A valine in an exposed loop marked the middle of the site on the YprB ribonuclease H-like domain-containing protein, where both helices of a 65-residue minibinder met the target.

Target sequence: MTELDTVAFDIETTGFDVDDQLTVVGFDTDVGSRIFLNTNGRTPPSNLEARVNEELASSVSLSVQQTERALLCEMSAFVESTLANRDAKLVAYNGERWNGGFDLPFLRTRLCYHEIDWPFTGLPYIDAMDVFETRFNTSGDTLTAVYEELIGSGLTELDPFADSKEAVEAWETEDFESLVRHNVADIRRTRSLMRLAERYCSKSHFTMRSLDPVA

Starting binder: SLEELAAQAQAEYKQVFAEYLAVVAEAKRNGETEETKQRKKELMAALKELQDLTWQYYKEIKESQ

Modelled complex:
């Protein structure tokens, strides 16, 4: 039986509050990354995608949208047409866990606000933070710390940021290249970590959850 | 079949990606030249075409169901 493809995702936002908005959503697949950017009406350089693709660990396909709603519509179309009809599992780092998580609760709230249907139906989900907290003995618990301890620092050259405040500032100052590079680094870290875990863990070591809504 | 075409595009993506990474590594060891800059651009363009093609096949497979 063919192994499920591991598709990692990560979001960037303006903050943590209910009325904050998405700035980036990124997916990393076995044929490169798909990144959705909300410019908030601003115009990035016409060569942004080409600049992002310089010396990357994967190829990037960039969707540039002027609003959060347009970002979410284009993201949903991609998930439904490309991910949902494959043998794939969705992975994030601290995206949704029994006792926490950020990415999926934030996405659920913004999709609800915009009256956009949930697109992740039929995709099993694993949270990489759960895996590494329970199955590996690491010193740190952040994505970058775990990645550097177990794999190495190779993606540090790609990622221009030390903390999330820099990502908010980059979006505010229209440094979209740095923001997108940061998101790509994190989805690559997440995917690489899950691929590593698949070499050392049994199926029962993963908690694979359904993302299907009840109704 | 569409599934065979998707698998071929995905396999070619992996091969071109390995070549792209080799050129990046060469540029880091030996310094970047106009030749390596141009080669990286050509390989990235090919990767993007194969990425788009693979995703288009996935879309067509879904539409055929």
């Amino acid at each position: 039986m063919t192994e499920l493809d591991t598709v990692a995702f990560d979001i960037e936002t303006t903050g943590f509050d209910v009325d904050d908005q998405l700035t980036v959503v990124g997916f990393d697949t076995d044929v490169g990354s798909r990144i959705f950017l909300n410019t908030n009406g601003r115009t990035p350089p016409s060569n942004l995608e080409a600049r992002v693709n310089e010396e990357l660990a994967s190829s990037v396909s960039l969707s540039v949208q002027q609003t959060e709603r347009a970002l979410l519509c284009e993201m949903s179309a991609f998930v439904e047409s490309t991910l949902a009809n494959r043998d794939a599992k969705l992975v994030a780092y601290n995206g949704e866990r029994w006792n926490g998580g950020f990415d999926l609760p934030f996405l659920r709230t913004r999709l609800c606000y915009h009256e956009i249907d949930w697109p992740f139906t039929g995709l099993p989900y694993i949270d990489a933070m759960d895996v590494f907290e329970t199955r590996f003995n690491t010193s740190g618990d952040t994505l970058t710390a775990v990645y550097e301890e177990l794999i190495g620092s190779g993606l540090t050259e790609l990622d221009p940021f030390a903390d999330s405040k820099e990502a908010v500032e980059a979006w505010e100052t229209e440094d979209f290249e740095s923001l997108v590079r940061h998101n790509v680094a994190d989805i690559r870290r997440t995917r690489s970590l899950m691929r590593l875990a698949e070499r050392y863990c049994s199926k029962s070591h993963f908690t694979m959850r359904s993302l299907d809504p009840v109704a | 079949s569409l599934e065979e075409l998707a698998a071929q595009a995905q396999a070619e993506y992996k091969q071109v990606f390995a070549e792209y990474l080799a050129v990046v590594a060469e540029a880091k060891r030996n310094g970047e030249t106009e030749e390596t800059k141009q080669r990286k651009k050509e390989l990235m363009a090919a990767l993007k075409e194969l990425q788009d093609l693979t995703w288009q096949y996935y879309k067509e497979i879904k539409e055929s169901q």

All structures and outcomes described here were computed, and none rests on a measured affinity.

That valine, target Val31, lay against Gln10 and Tyr13 of binder helix 1 and Thr54 and Trp55 of helix 2. Each mutant was made from the incumbent, the best binder up to that point, and compared with it.

Asp52→Trp/Tyr58→Gln/Lys59→Leu scored far below the starting design. On helix 2, Tyr58 had rested against target Thr82 and Arg86, and Lys59 against target Ser81, while Asp52 had no steady partner. The mutant could not be placed reliably, leaving each mutation's share unclear.

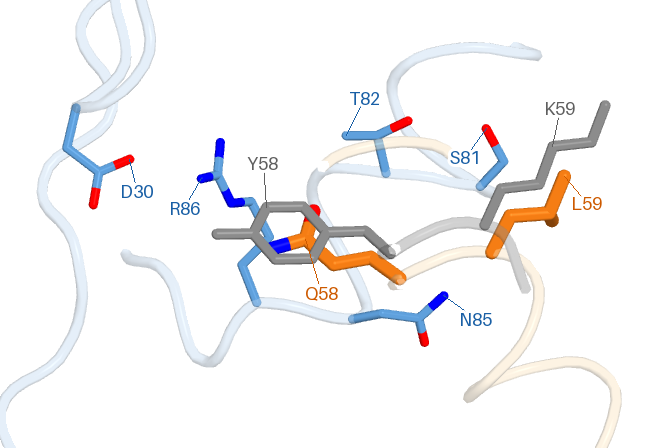
Tyr58→Gln/Lys59→Leu near target Ser81, Thr82 and Arg86, with old side chains gray, new ones orange and target residues blue. Here and below, any dashes link polar atoms that lie close in one sampled model; the description keeps to bonds found in a majority of the models.

Lys48→Asn/Trp55→Phe/Tyr58→Phe was strongly disfavored by the calculation. Asn48 lost the lysine's salt bridge to target Glu49 and hydrogen bond to the target Val60 backbone. Phe55 kept the hydrophobic contacts but missed target Arg34 and Ser61, while Phe58 reached target Thr2 and Leu4.

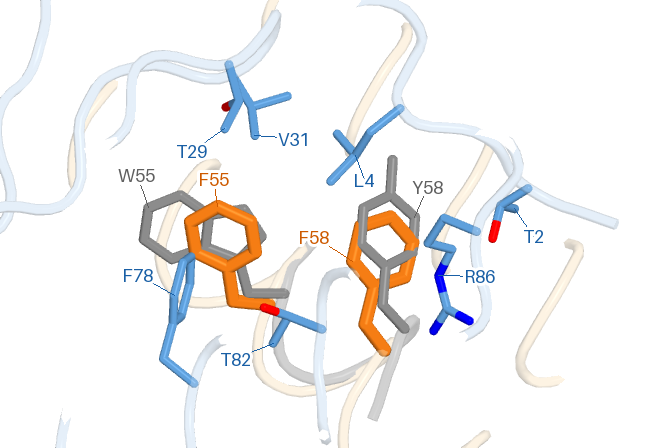
Trp55→Phe/Tyr58→Phe among target Val31, Phe78, Thr82 and Arg86.

Met44→His was predicted to diminish binding greatly. The methionine, on helix 2, had lain across target Asn53 and Ser59, and the mutant had no dependable placement. A flexible chain may fit there more easily than a short, polar ring.

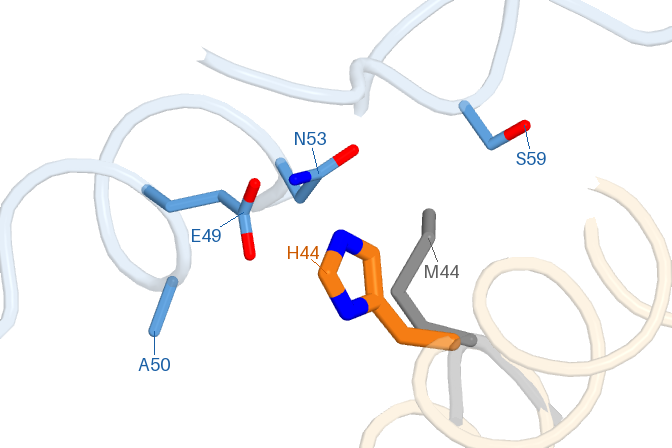
Met44→His, overlaid on the incumbent's pose, beside target Asn53 and Ser59.

With Lys59→Leu alone, the modelled interaction got much weaker. Leucine only grazed target Ser81, where lysine had rested, although binder Tyr13 gained a hydrogen bond to the target Ser59 backbone. These small changes hardly explain so large a drop.

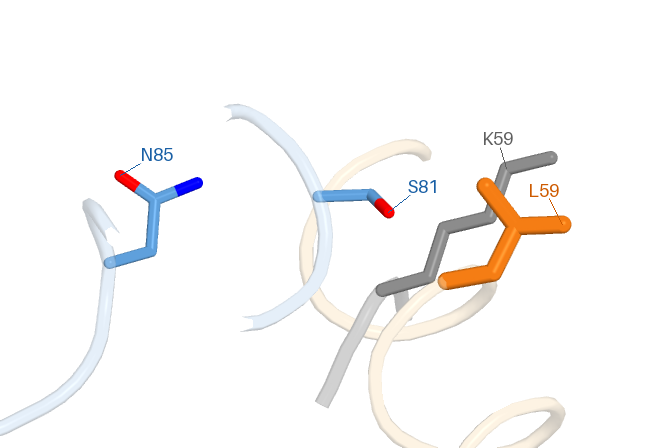
Lys59→Leu beside target Ser81 and Asn85.

Trp55→Phe by itself scored far below the incumbent. The indole had spanned target Val31, Arg34, Ser61, Phe78 and Thr82, and without it the binding geometry became uncertain. The smaller ring probably covered too little of this partly hydrophobic, partly polar surface.

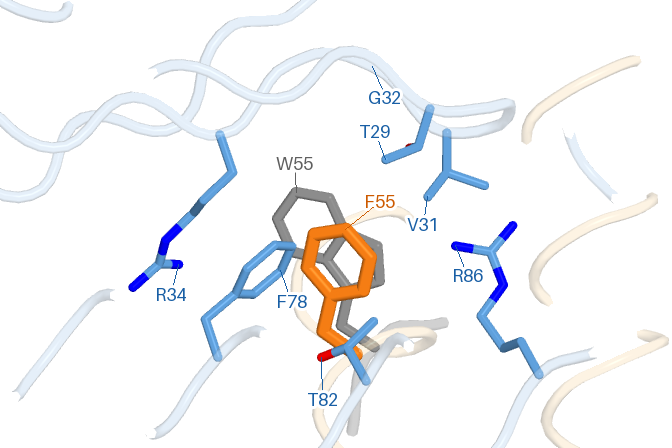
Trp55→Phe facing target Val31, Arg34, Phe78 and Thr82.

Gln10→Ile/Lys14→His/Val24→Ile was predicted to boost binding, and all three helix 1 mutations were carried forward. Ile10 gave up a hydrogen bond to target Asp30 but stayed against target Val31, a natural partner for a hydrophobic side chain. Positions 14 and 24 had lacked steady contacts; now His14 bonded to the target Asp30 backbone and Ile24 met target Ala57. Their separate contributions were not established.

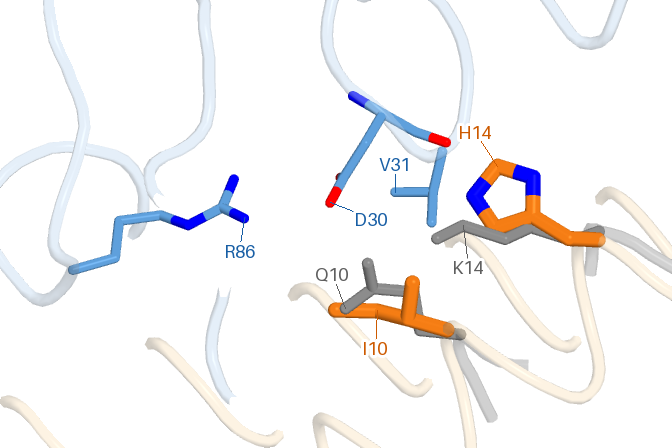
Gln10→Ile/Lys14→His beside target Asp30 and Val31.

With Leu47→Phe, the modelled interface deteriorated sharply. The leucine, on helix 2, had only brushed target Ser59, yet the mutant could not be docked with confidence. There may have been no room for an aromatic ring.

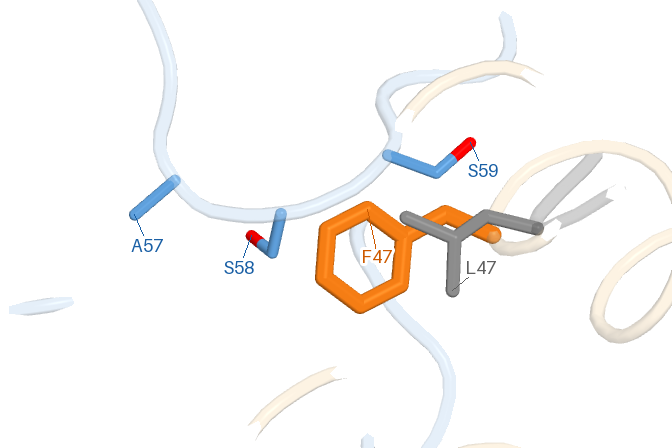
Leu47→Phe near target Ala57, Ser58 and Ser59.

Trp55→Tyr scored below the incumbent. Tyrosine retained target Val31, Arg34, Phe78 and Thr82 but not Ser61. Nearby, binder Gln51 traded a backbone partner, target Ser59 for Ser33, and binder Tyr58 lost its backbone bond to target Asn85. The hydroxyl may have restored some of the reach that phenylalanine lacked, without matching the indole.

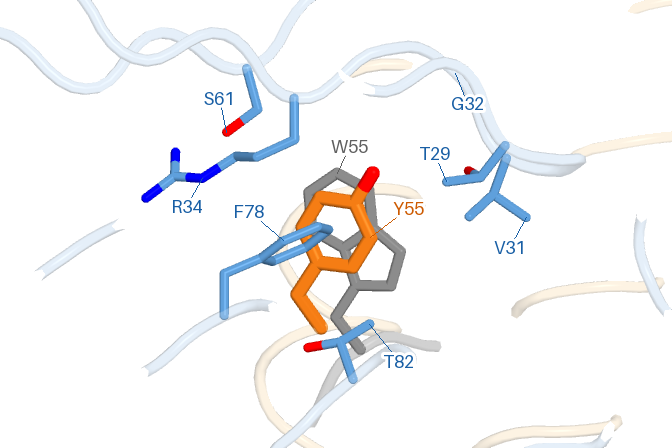
Trp55→Tyr among target Val31, Arg34, Ser61, Phe78 and Thr82.

The calculation heavily disfavored Met44→Arg. Methionine had been touching target Asn53, Ser58 and Ser59, and no trustworthy arrangement emerged for arginine. Since arginine is also flexible, methionine's modest bulk and nonpolar surface probably mattered more than flexibility alone.

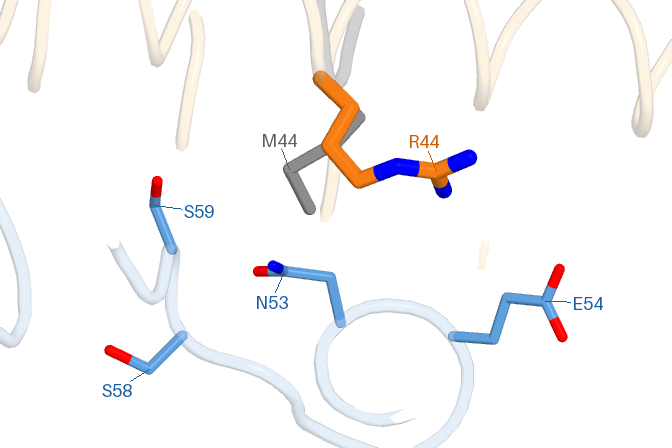
Met44→Arg near target Asn53, Ser58 and Ser59.

Lys48→His made the modelled interaction much weaker. Histidine kept the hydrogen bond to the target Val60 backbone but lost the salt bridge to target Glu49, as expected of a shorter, mostly neutral side chain. Binder Gln51 also lost a bond to target Ser59, and binder Trp55 its contact with target Ser61, so charge may not have been the only cause.

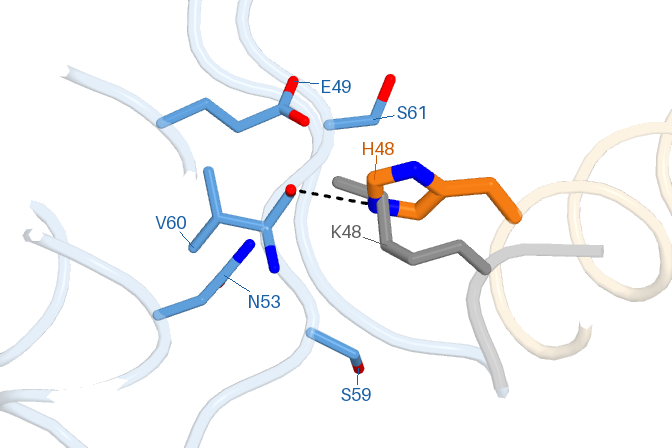
Lys48→His beside target Glu49, Ser59 and Val60.

Leu47→Tyr/Lys48→Leu/Lys62→His was predicted to diminish binding severely. It put a ring at position 47, removed the charge facing target Glu49 and replaced a lysine that had touched target Asn85. The first two changes echoed earlier losses, but the complex was too uncertain to apportion blame.

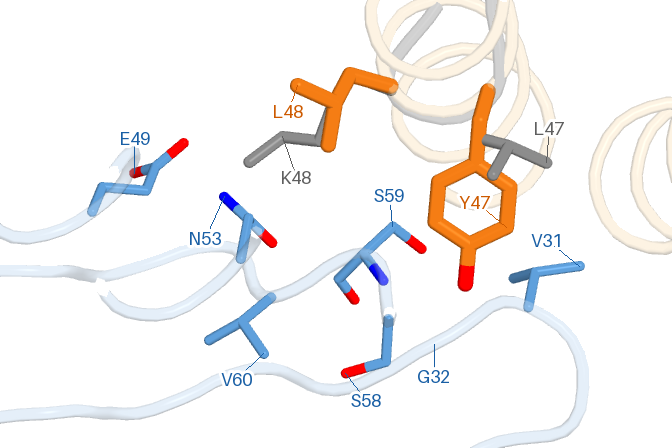
Leu47→Tyr/Lys48→Leu, overlaid on the incumbent's pose, near target Glu49, Ser59 and Val60.

With Phe17→Glu, the modelled interface improved, and the mutant became the incumbent. Both side chains only skimmed target Ala57 and Ser58. The gains lay elsewhere on helix 1: Tyr13 and Tyr20 bonded to the backbone of target Ser59 and Leu56, respectively, and Leu21 met target Ala57. Removing a bulky, little-used ring may have let the helix settle against this loop.

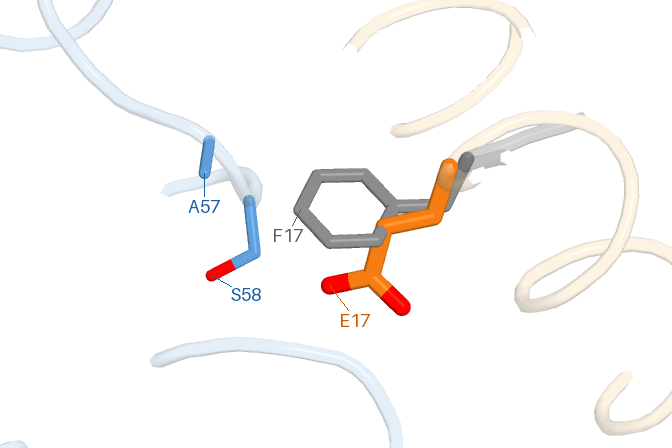
Phe17→Glu beside target Ala57 and Ser58.

Tyr13→Glu scored far below the new incumbent. The tyrosine had leaned on target Val31 while hydrogen bonding to its backbone and to target Ser59. Glutamate, for which no reliable complex emerged, offers neither an aromatic face nor a hydroxyl donor, and probably could not link these loops.

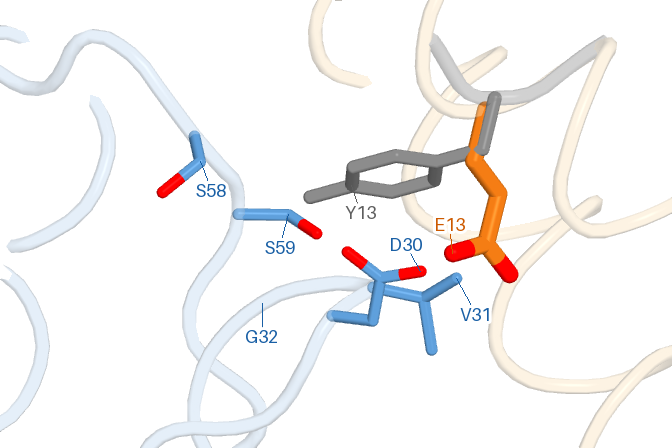
Tyr13→Glu, overlaid on the incumbent's pose, near target Val31 and Ser59.

Gln51→Asn was strongly disfavored by the calculation. From helix 2, glutamine had bonded to the backbone of target Val31, Ser33 and Ser59. Asparagine, one methylene shorter, held only the target's Ser33 backbone and Ser59 side chain. Binder Lys48 and Trp55 lost contacts too, suggesting that the disturbance spread along the helix.

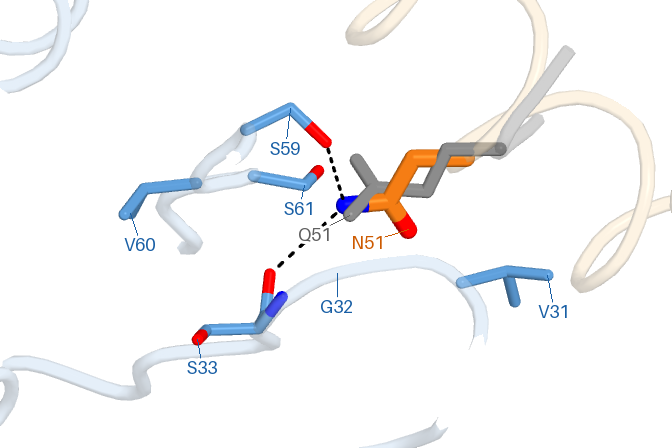
Gln51→Asn among target Val31, Ser33 and Ser59.

Tyr20→His made the modelled interaction stronger and was carried forward. Histidine preserved the bond to the target Leu56 backbone and the contact with target Ala57, and added a bond to that alanine's backbone. The compact polar ring seemed to suit the loop's edge, and binder Tyr13 and Glu17 now met target Ser58, while binder Ile24 reached target Glu55.

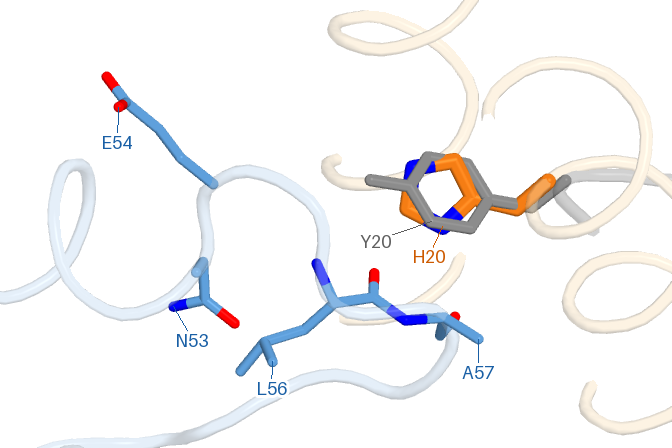
Tyr20→His beside target Leu56 and Ala57.

Met44→Tyr/Lys48→Tyr/Gln51→Ser scored below the incumbent. Tyr44 hydrogen bonded to target Asn53, Tyr48 replaced the salt bridge to target Glu49 with a hydrogen bond, and Ser51 kept only target Val31 among the glutamine's partners. The loss was milder than for earlier single mutations at these positions, perhaps because the tyrosines partly compensated.

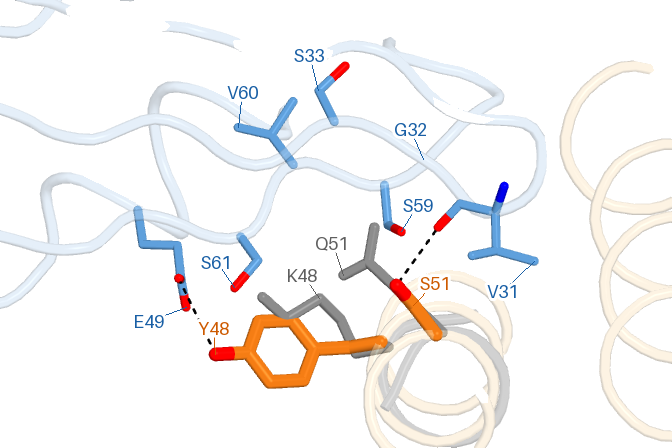
Lys48→Tyr/Gln51→Ser near target Val31, Glu49 and Ser61.

With His20→Leu/Ile24→His/Trp55→Asn, the modelled interface deteriorated badly. Leu20 and His24 both touched target Ala57, but the hydrogen bonds from position 20 vanished, and Asn55 scarcely reached the surface the indole had covered. The binder also shifted, bringing its Glu32 near the like charge of target Glu54. Any of these changes could have contributed.

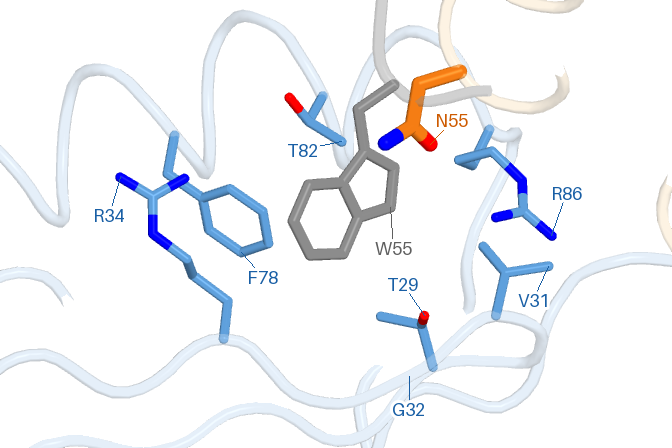
Trp55→Asn facing target Val31, Phe78, Thr82 and Arg86.

Lys28→Asn left predicted binding essentially unchanged, so the incumbent kept its lysine. A salt bridge from helix 1 to target Glu157 gave way to a glancing contact with target Glu55. That ion pair evidently added little, perhaps because it was exposed to water.

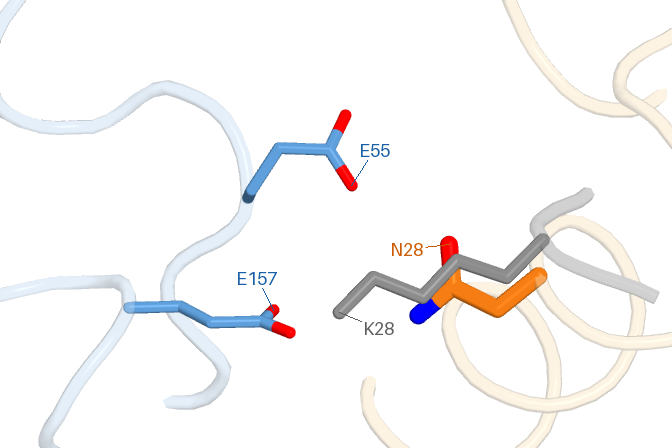
Lys28→Asn near target Glu55 and Glu157.

The best design overall carried Gln10→Ile/Lys14→His/Phe17→Glu/Tyr20→His/Val24→Ile, all on helix 1. It scored far above the start, with a confidently predicted interface.

Final binder: SLEELAAQAIAEYHQVEAEHLAVIAEAKRNGETEETKQRKKELMAALKELQDLTWQYYKEIKESQ

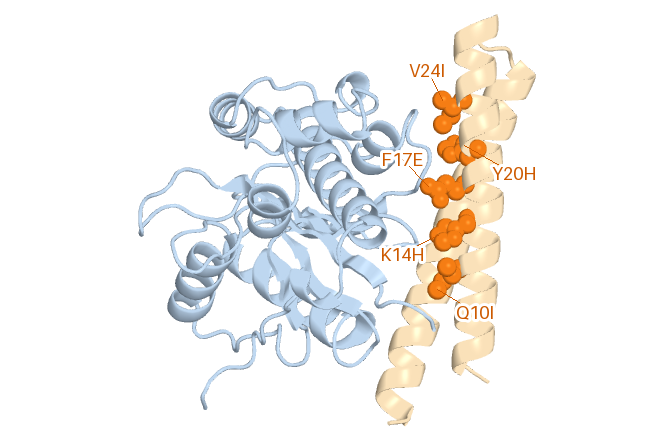
The final complex, with the target pale blue, the binder pale orange and side chains that differ from the start as orange spheres.

The predictions favored a binder built around target Val31 and Ser59. Binder Tyr13 supplied a ring and a hydroxyl between them, Gln51 an amide long enough to bridge the target's backbone groups, and Trp55 a broad aromatic face extending to target Phe78 and Thr82. Around this core they preferred methionine at binder position 44, leucine at 47, a lysine at 48 facing target Glu49 and, for less obvious reasons, lysine over leucine at 59.

Room for predicted improvement lay along helix 1, with glutamate in place of phenylalanine at 17, histidine at 20 to engage the backbone of target Leu56 and Ala57, and Ile10, His14 and Ile24 as a group. The salt bridge from binder Lys28 appeared dispensable. The calculations argued against shrinking binder Gln51 or Trp55, making position 13 acidic, putting histidine or arginine at 44, adding a ring at 47 or removing the charge at 48.